The target is a Rieske domain-containing protein from Pseudomonas, a member of a family that holds a 2Fe-2S cluster between cysteine and histidine side chains. Its site for the binder is made of loops and short stretches of strand, where histidines lie beside a hydrophobic patch.

Target sequence, which may be one domain of the protein: MSGALHIPRERLPAPGGRSLIHHKNGIVLLFDVEGCLYAIDDRCPHAGASLYSGRLDGRWLQCPAHGLKFNLDTGCPAGIKGFGVRRYPIEWRADECYLLLDEAIAEEVSA

The starting design is a helical minibinder of 87 residues: SSPEEAAEEVRQMLMAFLFMIDAGFPERILRRVQRKIGRAVRRAGVDVRELVRRLSRLYERIRAGDPGARREWDAFKREVARRVAAQ

Predicted starting complex, target first:
Amino acid sequence: MSGALHIPRERLPAPGGRSLIHHKNGIVLLFDVEGCLYAIDDRCPHAGASLYSGRLDGRWLQCPAHGLKFNLDTGCPAGIKGFGVRRYPIEWRADECYLLLDEAIAEEVSA
Amino acid sequence: SSPEEAAEEVRQMLMAFLFMIDAGFPERILRRVQRKIGRAVRRAGVDVRELVRRLSRLYERIRAGDPGARREWDAFKREVARRVAAQ
């Protein structure tokens, strides 16, 4: 399946947890927040710092290097559009998790 | 929202703005974000408004090519990051 990455059950995060998924083009972070699974790029969009160790407060993930928080639903900081972390849609097929790598979502700068 | 919530939002927008400047975003986009920060700061406390004024003065010096402004820019980014991380 082009652009879809199967995530084995043992690689899924525990409830309230997180996990790293390596793929040929980089690292994706998975977060479980109250039963919902979120997938984002590991790298903070400016300096490239890893977001893996960032503090998570609800759906807000704080970059450990500079403290900027990103909303997991939008990928963006509060009040800002067109700048943020790339997100990946998740699809469940017969109870198996797939990341849709070709359908990555990044907020674009609006005119 | 409360004044503290507004202050936190402004601090977050400032950090994002600093990242966007370093990433070379077009001036038209940067000015749009700057206006959003200016509107948001009106509901925030005095400390945050002073931080926004310091940014504005420093940004204009950077645009004018002031060589000393770059060192202050780096220090200012660290100060904002510390304030954001303390939350």
């Amino acid at each position: 399946m082009s652009g879809a990455l199967h995530i084995p059950r043992e690689r899924l995060p525990a409830p309230g947890g997180r996990s790293l998924i390596h793929h040929k083009n980089g690292i994706v972070l998975l977060f479980d927040v109250e039963g919902c699974l979120y997938a984002i790029d590991d790298r903070c969009p400016h300096a490239g710092a890893s977001l893996y160790s960032g503090r998570l407060d609800g759906r807000w993930l704080q970059c450990p290097a500079h403290g900027l928080k990103f909303n997991l639903d939008t990928g963006c900081p509060a009040g800002i559009k067109g700048f943020g972390v790339r997100r990946y849609p998740i699809e469940w097929r017969a109870d198996e998790c797939y990341l849709l790598l070709d359908e990555a979502i990044a907020e674009e700068v609006s005119a | 929202s409360s004044p503290e919530e507004a202050a936190e939002e402004v601090r977050q927008m400032l950090m994002a703005f600093l990242f966007m400047i370093d990433a070379g975003f077009p001036e038209r986009i940067l000015r749009r974000v700057q206006r959003k920060i200016g509107r948001a700061v009106r509901r925030a406390g005095v400390d945050v408004r002073e931080l926004v004024r310091r940014l504005s003065r420093l940004y204009e010096r950077i645009r004018a090519g002031d060589p000393g402004a770059r060192r202050e820019w780096d220090a200012f980014k660290r100060e904002v990051a510390r304030r954001v991380a303390a939350q």

Helix 1 of the binder supplies most of the starting interface, lying across target His46, His66, Gly67, Leu68, Lys69, Pro77 and Phe83. Helix 2 reaches target Ile80 and Val109, while helix 4 meets target His66 and Gly67. All structures and binding effects described here are computed predictions, not measurements. Each trial makes one or more replacements in the current lead, the best design so far, and is judged against it.

## Trial 1: Ala16 to Pro

Binder Ala16, in helix 1, rests against target Leu68, Pro77 and Phe83. For the Pro variant, the predicted binding affinity declines sharply. The model cannot place this binder reliably on the target. Proline lacks the backbone NH needed for helical hydrogen bonding, so it probably distorts the main contact helix.

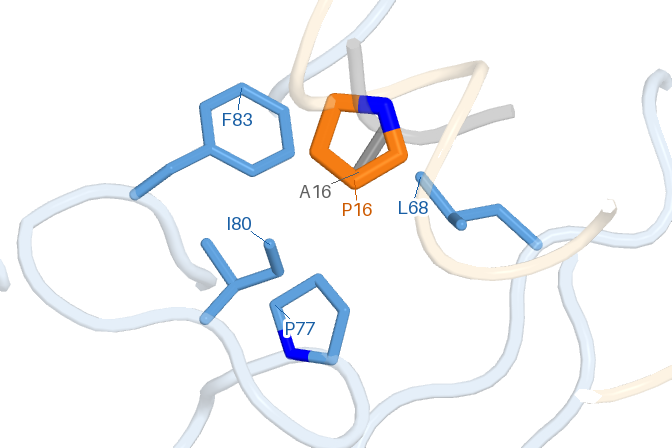
Ala16 to Pro, with the old side chain in gray, the new one in orange, and target Leu68, Pro77, Ile80 and Phe83 in blue. The close-ups each come from a single predicted structure, whose polar contacts are dashed; the text follows the consensus of the predictions, so the two can differ.

## Trial 2: Arg28 to Lys

Binder Arg28, in helix 2, only grazes target Ala111. In the prediction, replacing it with Lys seems to matter little for binding. The lysine makes no lasting contact with the target. Exchanging positive side chains at the rim presumably disturbs little, and the starting design remains the current lead.

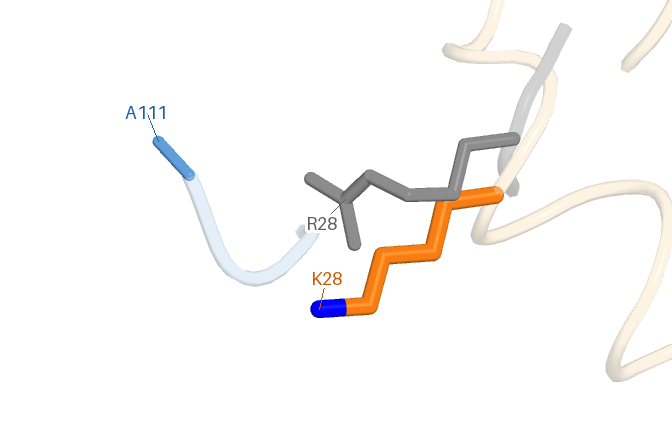
Arg28 to Lys, shown with target Ala111.

## Trial 3: Ala16 to Phe and Phe19 to Tyr

Both positions lie in binder helix 1, where Ala16 touches target Leu68, Pro77 and Phe83, and Phe19 touches target His46, His66, Leu68 and Phe83. Following the two replacements, the complex shows greatly impaired predicted binding. No dependable arrangement of the partners emerges. Added bulk may crowd the interface, but this trial cannot apportion the loss between the replacements.

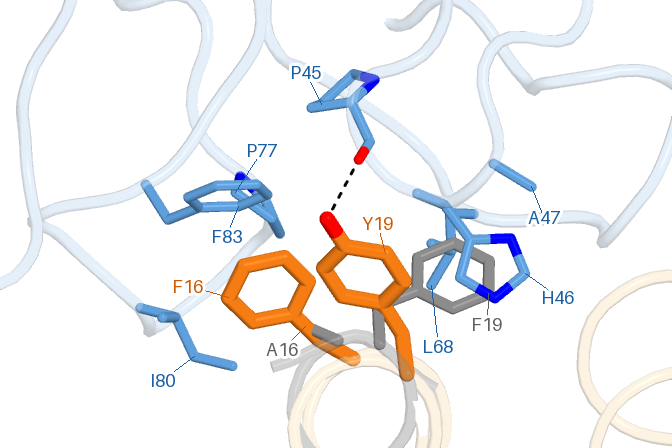
Ala16 to Phe and Phe19 to Tyr, with target Pro45, His46, Ala47, Leu68, Pro77, Ile80 and Phe83.

## Trial 4: Phe19 to Thr

The ring of binder Phe19 spans target His46, His66, Leu68 and Phe83. Thr in its place gives a much worse predicted binder. Its position on the target is uncertain. A short, polar, β-branched side chain probably cannot fill the space the ring leaves, and it is also less suited to a helix.

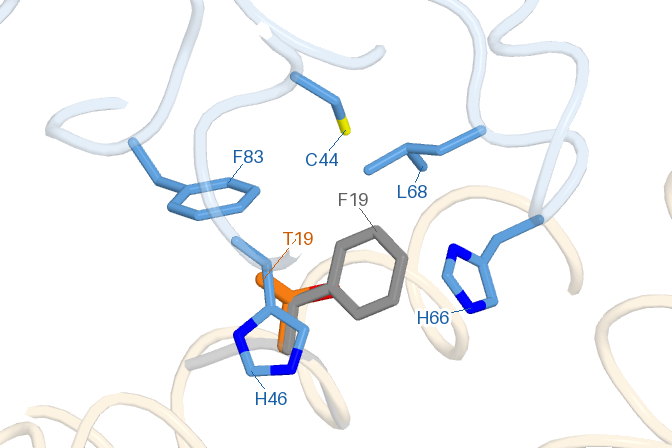
Phe19 to Thr, with the variant laid onto the earlier design's pose, beside target Cys44, His46, His66, Leu68 and Phe83.

## Trial 5: Met13 to Gln and Asp22 to Asn

In binder helix 1, Met13 brushes target Ala78, Gly79 and Ile80, while Asp22 lies against target His46 and forms a hydrogen bond with it. For the double variant, the computed affinity declines. The complex is too uncertain for contacts to be assigned. Neutral Asn may be a weaker partner for the histidine, although the greater polarity at position 13 could equally be responsible.

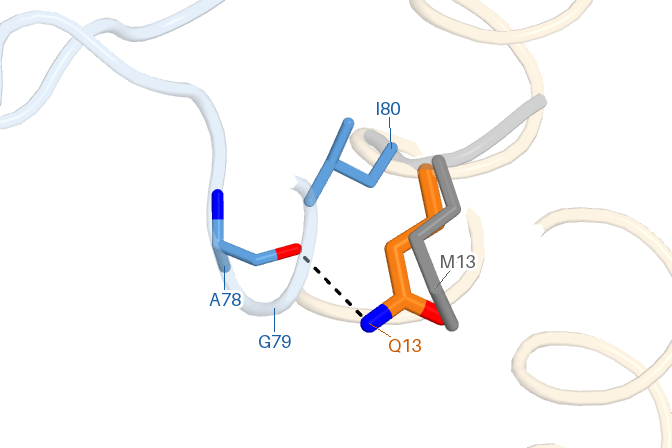
Met13 to Gln, shown with target Ala78, Gly79 and Ile80.

## Trial 6: Val84 to Ala

Binder Val84, in helix 4, sits against target Gly67. Shortening it to Ala seems to leave modelled binding about the same. The alanine only skims target Gln62 and Gly67, while binder Met15 gains contact with Gly67, which may compensate. The replacement is not carried forward.

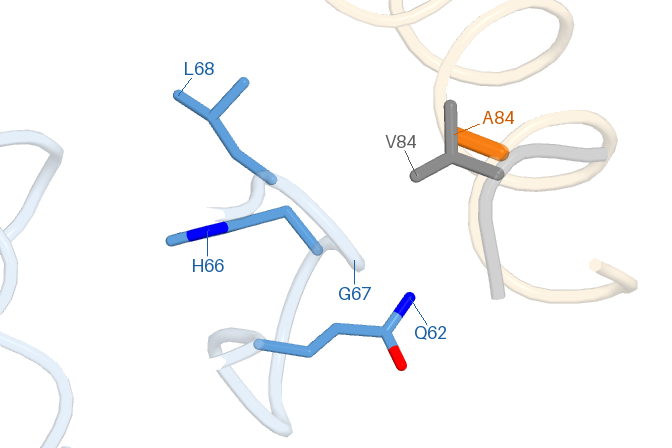
Val84 to Ala, with target Gln62, His66, Gly67 and Leu68.

## Trial 7: Ala16 to Leu

The methyl group of binder Ala16 faces target Leu68, Pro77 and Phe83. Following its replacement with Leu, the complex shows impaired binding in the model. The binder finds no well-defined seat. Leucine suits both helices and hydrophobic neighbours, so its size is the likely difficulty.

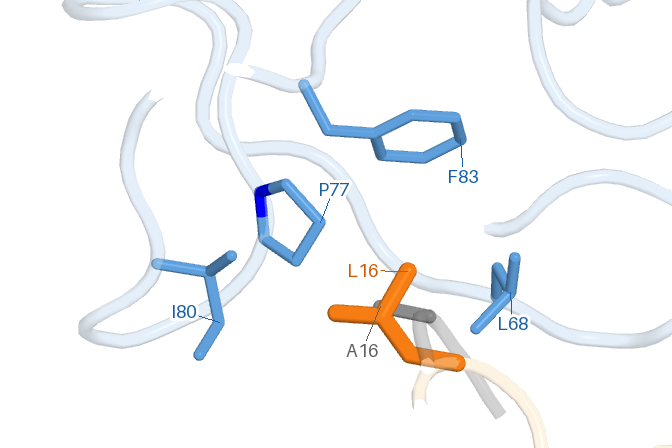
Ala16 to Leu, with target Leu68, Pro77, Ile80 and Phe83.

## Trial 8: Gln12 to Glu

Binder Gln12, in helix 1, forms hydrogen bonds with the backbone of target Gly67 and Lys69 and lies along Leu68 and Lys69. Glu here makes a far worse binder by prediction. No trustworthy model of the complex results. Although the two side chains have nearly the same shape, a carboxylate cannot donate hydrogen bonds as an amide does. The replacement probably leaves a negative charge facing a backbone carbonyl.

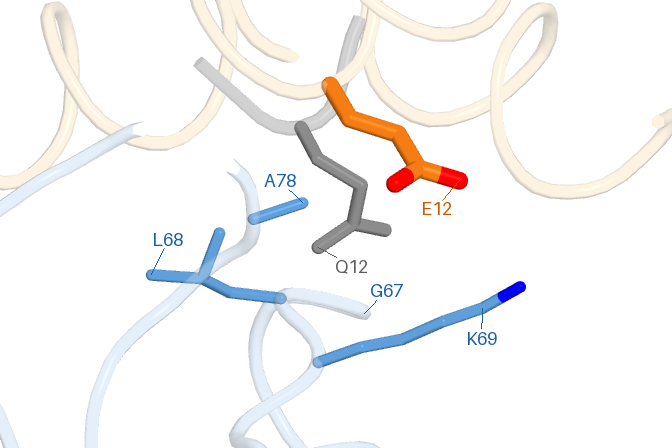
Gln12 to Glu, with target Gly67, Leu68, Lys69 and Ala78.

## Trial 9: Met20 to Ile

Binder Met20, in helix 1, leans on target Phe83. For the Ile variant, the expected affinity declines. The binding geometry is left unresolved. Isoleucine is also hydrophobic, but it is shorter and branches close to the backbone, so it may not reach the ring as flexible methionine does.

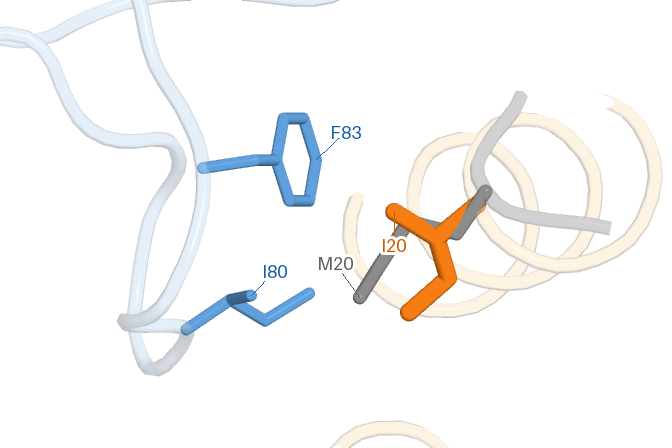
Met20 to Ile, shown with target Ile80 and Phe83.

## Trial 10: Phe19 to Met

The current lead is still the starting design, whose Phe19 sits among target His46, His66, Leu68 and Phe83. Replacing it with Met seems to help predicted binding. Methionine touches the same residues, so the identity of the contacts does not explain the gain. A long, flexible, nonpolar chain may follow this uneven surface better than a rigid ring. The Met19 variant becomes the current lead.

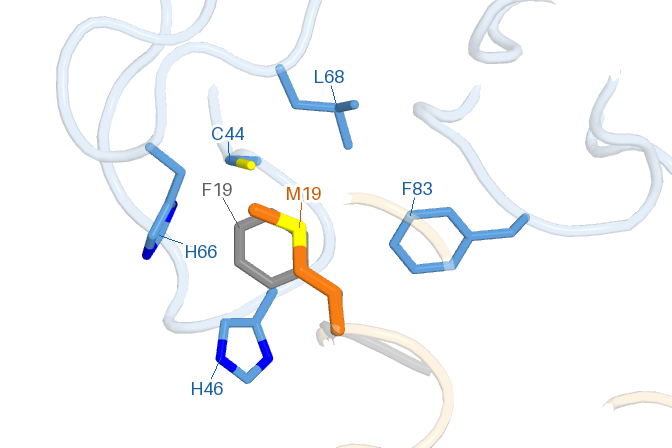
Phe19 to Met, with target Cys44, His46, His66, Leu68 and Phe83.

## Trial 11: Lys36 to Glu

Binder Lys36, in helix 2, makes glancing contact with target Gly79. Following the charge reversal to Glu, the complex shows weaker computed binding. The glutamate only brushes target Gly79 and Ile80, which explains little. A negative charge may be less welcome than a positive one near this loop's backbone carbonyls. Lys36 is retained.

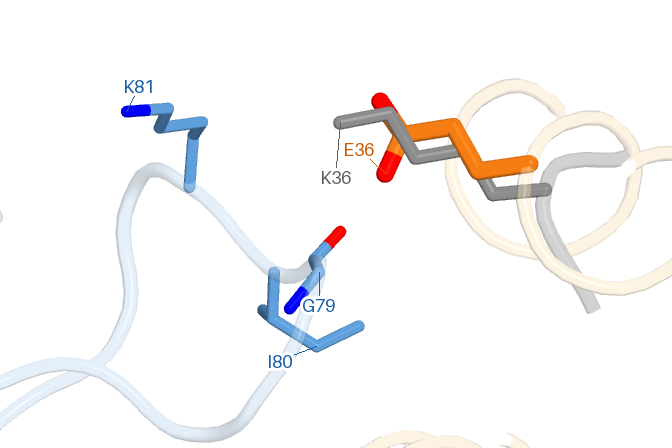
Lys36 to Glu, with target Gly79, Ile80 and Lys81.

## Trial 12: Ala16 to Ile

In the current lead, Ala16 still meets target Leu68, Pro77 and Phe83. With Ile there, the prediction is a much worse binder. The partners cannot be positioned with any certainty. Crowding is again the likely cause, and β-branching may explain why the loss is larger than with leucine.

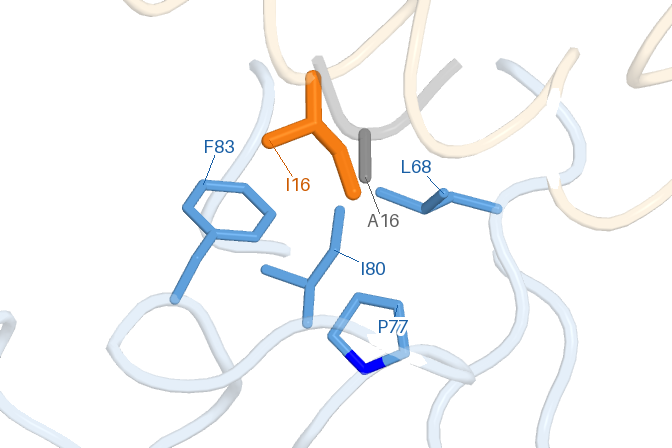
Ala16 to Ile, with target Leu68, Pro77, Ile80 and Phe83.

## Trial 13: Phe25 to Leu and Ile29 to Met

Binder Phe25, in the loop after helix 1, touches target Phe83 and Val109, and binder Ile29, in helix 2, also touches Val109. For the double variant, the predicted affinity improves.

Leu25 keeps the contacts of the ring it replaces, and Met29 reaches target Gly82 as well as Val109. Elsewhere, binder Lys36 settles against target Gly79, and binder Ala16 loses contact with target Phe83. The more flexible pair may let helix 2 fit the target loop better, but neither replacement can be credited alone. Both join Met19 in the current lead.

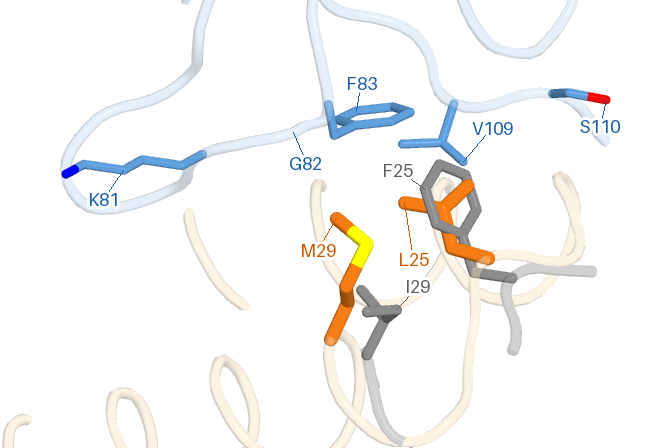
Phe25 to Leu and Ile29 to Met, with target Lys81, Gly82, Phe83, Val109 and Ser110.

## Trial 14: Ala16 to Met

Binder Ala16 now touches target Leu68 and Pro77. Replacing it with Met seems to hurt modelled binding severely. Methionine keeps those contacts and adds target Ile80 and Phe83, while binder Ala81 regains a contact with target His66 that had lapsed in the current lead. Added contacts therefore need not mean a better fit. Even a flexible side chain probably takes up too much room here, and Ala16 stays.

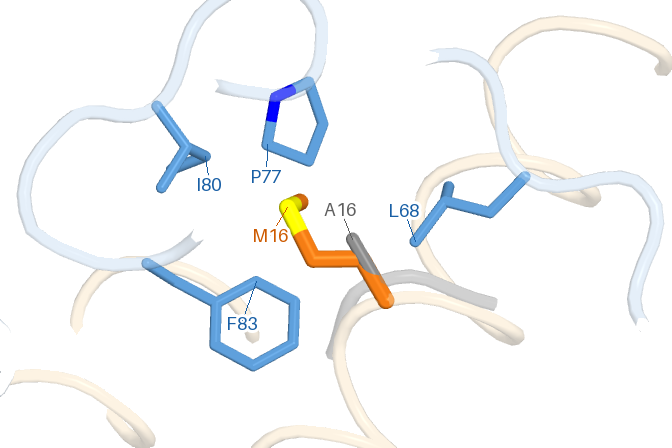
Ala16 to Met, with target Leu68, Pro77, Ile80 and Phe83.

## Trial 15: Arg32 to Trp

Binder Arg32, in helix 2, has only slight contact with target Lys81. Trp at this position gives a worse predicted binder. Its ring rests on target Ile80, and binder Ala81 again meets target His66, so the contacts do not account for the loss. This peripheral position may suit a flexible, charged side chain better than a bulky aromatic one.

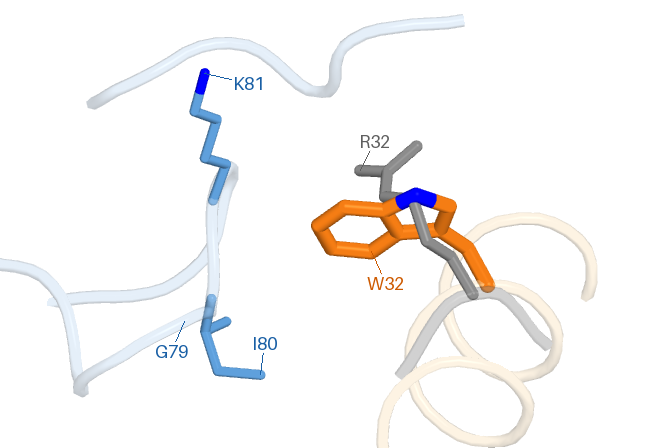
Arg32 to Trp, with target Gly79, Ile80 and Lys81.

## Trial 16: Asp22 to His

Binder Asp22 touches target His46 and shares a hydrogen bond with it. Following replacement with His, the complex is predicted to show impaired binding. The new ring still lies against His46, but the hydrogen bond is gone. A carboxylate appears to be the better partner for this histidine, which is also consistent with the double variant containing Asn22. The current lead keeps Asp22.

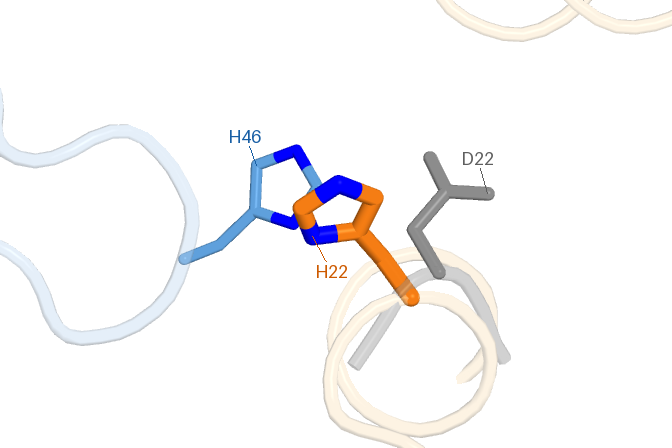
Asp22 to His, shown with target His46.

## Trial 17: Val84 to Ile

Binder Val84 rests on target Gly67. For the Ile variant, the computed affinity improves. Isoleucine keeps that contact, and binder Ala81 meets target His66, although this also occurs in weaker variants and cannot by itself explain the gain. The longer side chain may cover the glycine backbone more fully than either Val or Ala, which perform alike. The replacement is kept.

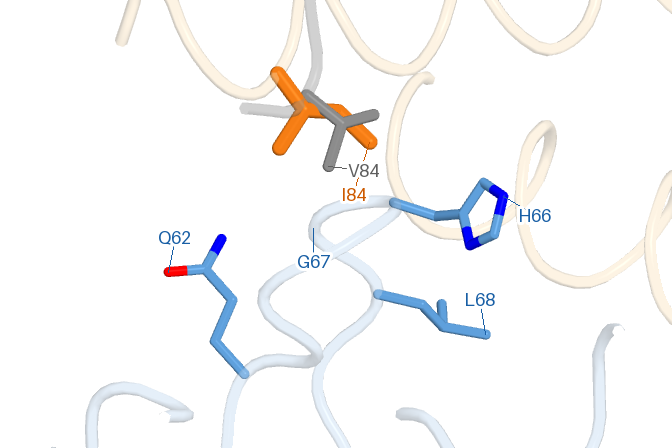
Val84 to Ile, with target Gln62, His66, Gly67 and Leu68.

## The resulting design

The best design overall combines Phe19 to Met, Phe25 to Leu, Ile29 to Met and Val84 to Ile. It is predicted to bind far better than the starting design, and its interface is modelled with confidence.

Final sequence: SSPEEAAEEVRQMLMAFLMMIDAGLPERMLRRVQRKIGRAVRRAGVDVRELVRRLSRLYERIRAGDPGARREWDAFKREVARRIAAQ

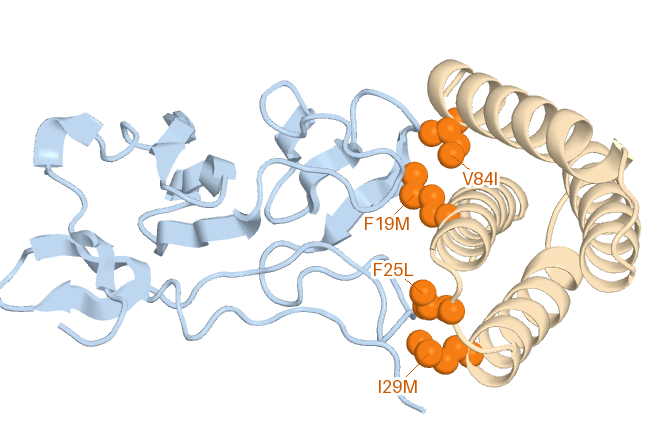
The whole final complex, with the target in pale blue, the binder in pale orange, and side chains that differ from the start as orange spheres.

The predictions favor a binder whose first helix lies close against the target's hydrophobic patch, with a polar anchor on either side. Binder position 12 calls for an amide, Gln, to pair with the backbone of target Gly67 and Lys69, and position 22 for a carboxylate, Asp, to pair with target His46. Between them, Ala16 provides a small side chain against target Leu68 and Pro77. Long, flexible methionines do best of the residues tried at position 20, beside target Phe83, and at position 19, which in the final model touches target Cys44, His46, His66, Leu68 and Phe83.

Around this core, the predictions favor binder Leu25 and Met29 as a pair near target Gly82, Phe83 and Val109, and Ile84 over target Gly67. They also favor keeping binder Arg32 and Lys36, the latter ending with a hydrogen bond to the backbone of target Gly79. They argue most strongly against proline or added bulk at binder position 16, Glu at 12 and Thr at 19, and also against Ile at 20, His at 22, Trp at 32 and Glu at 36.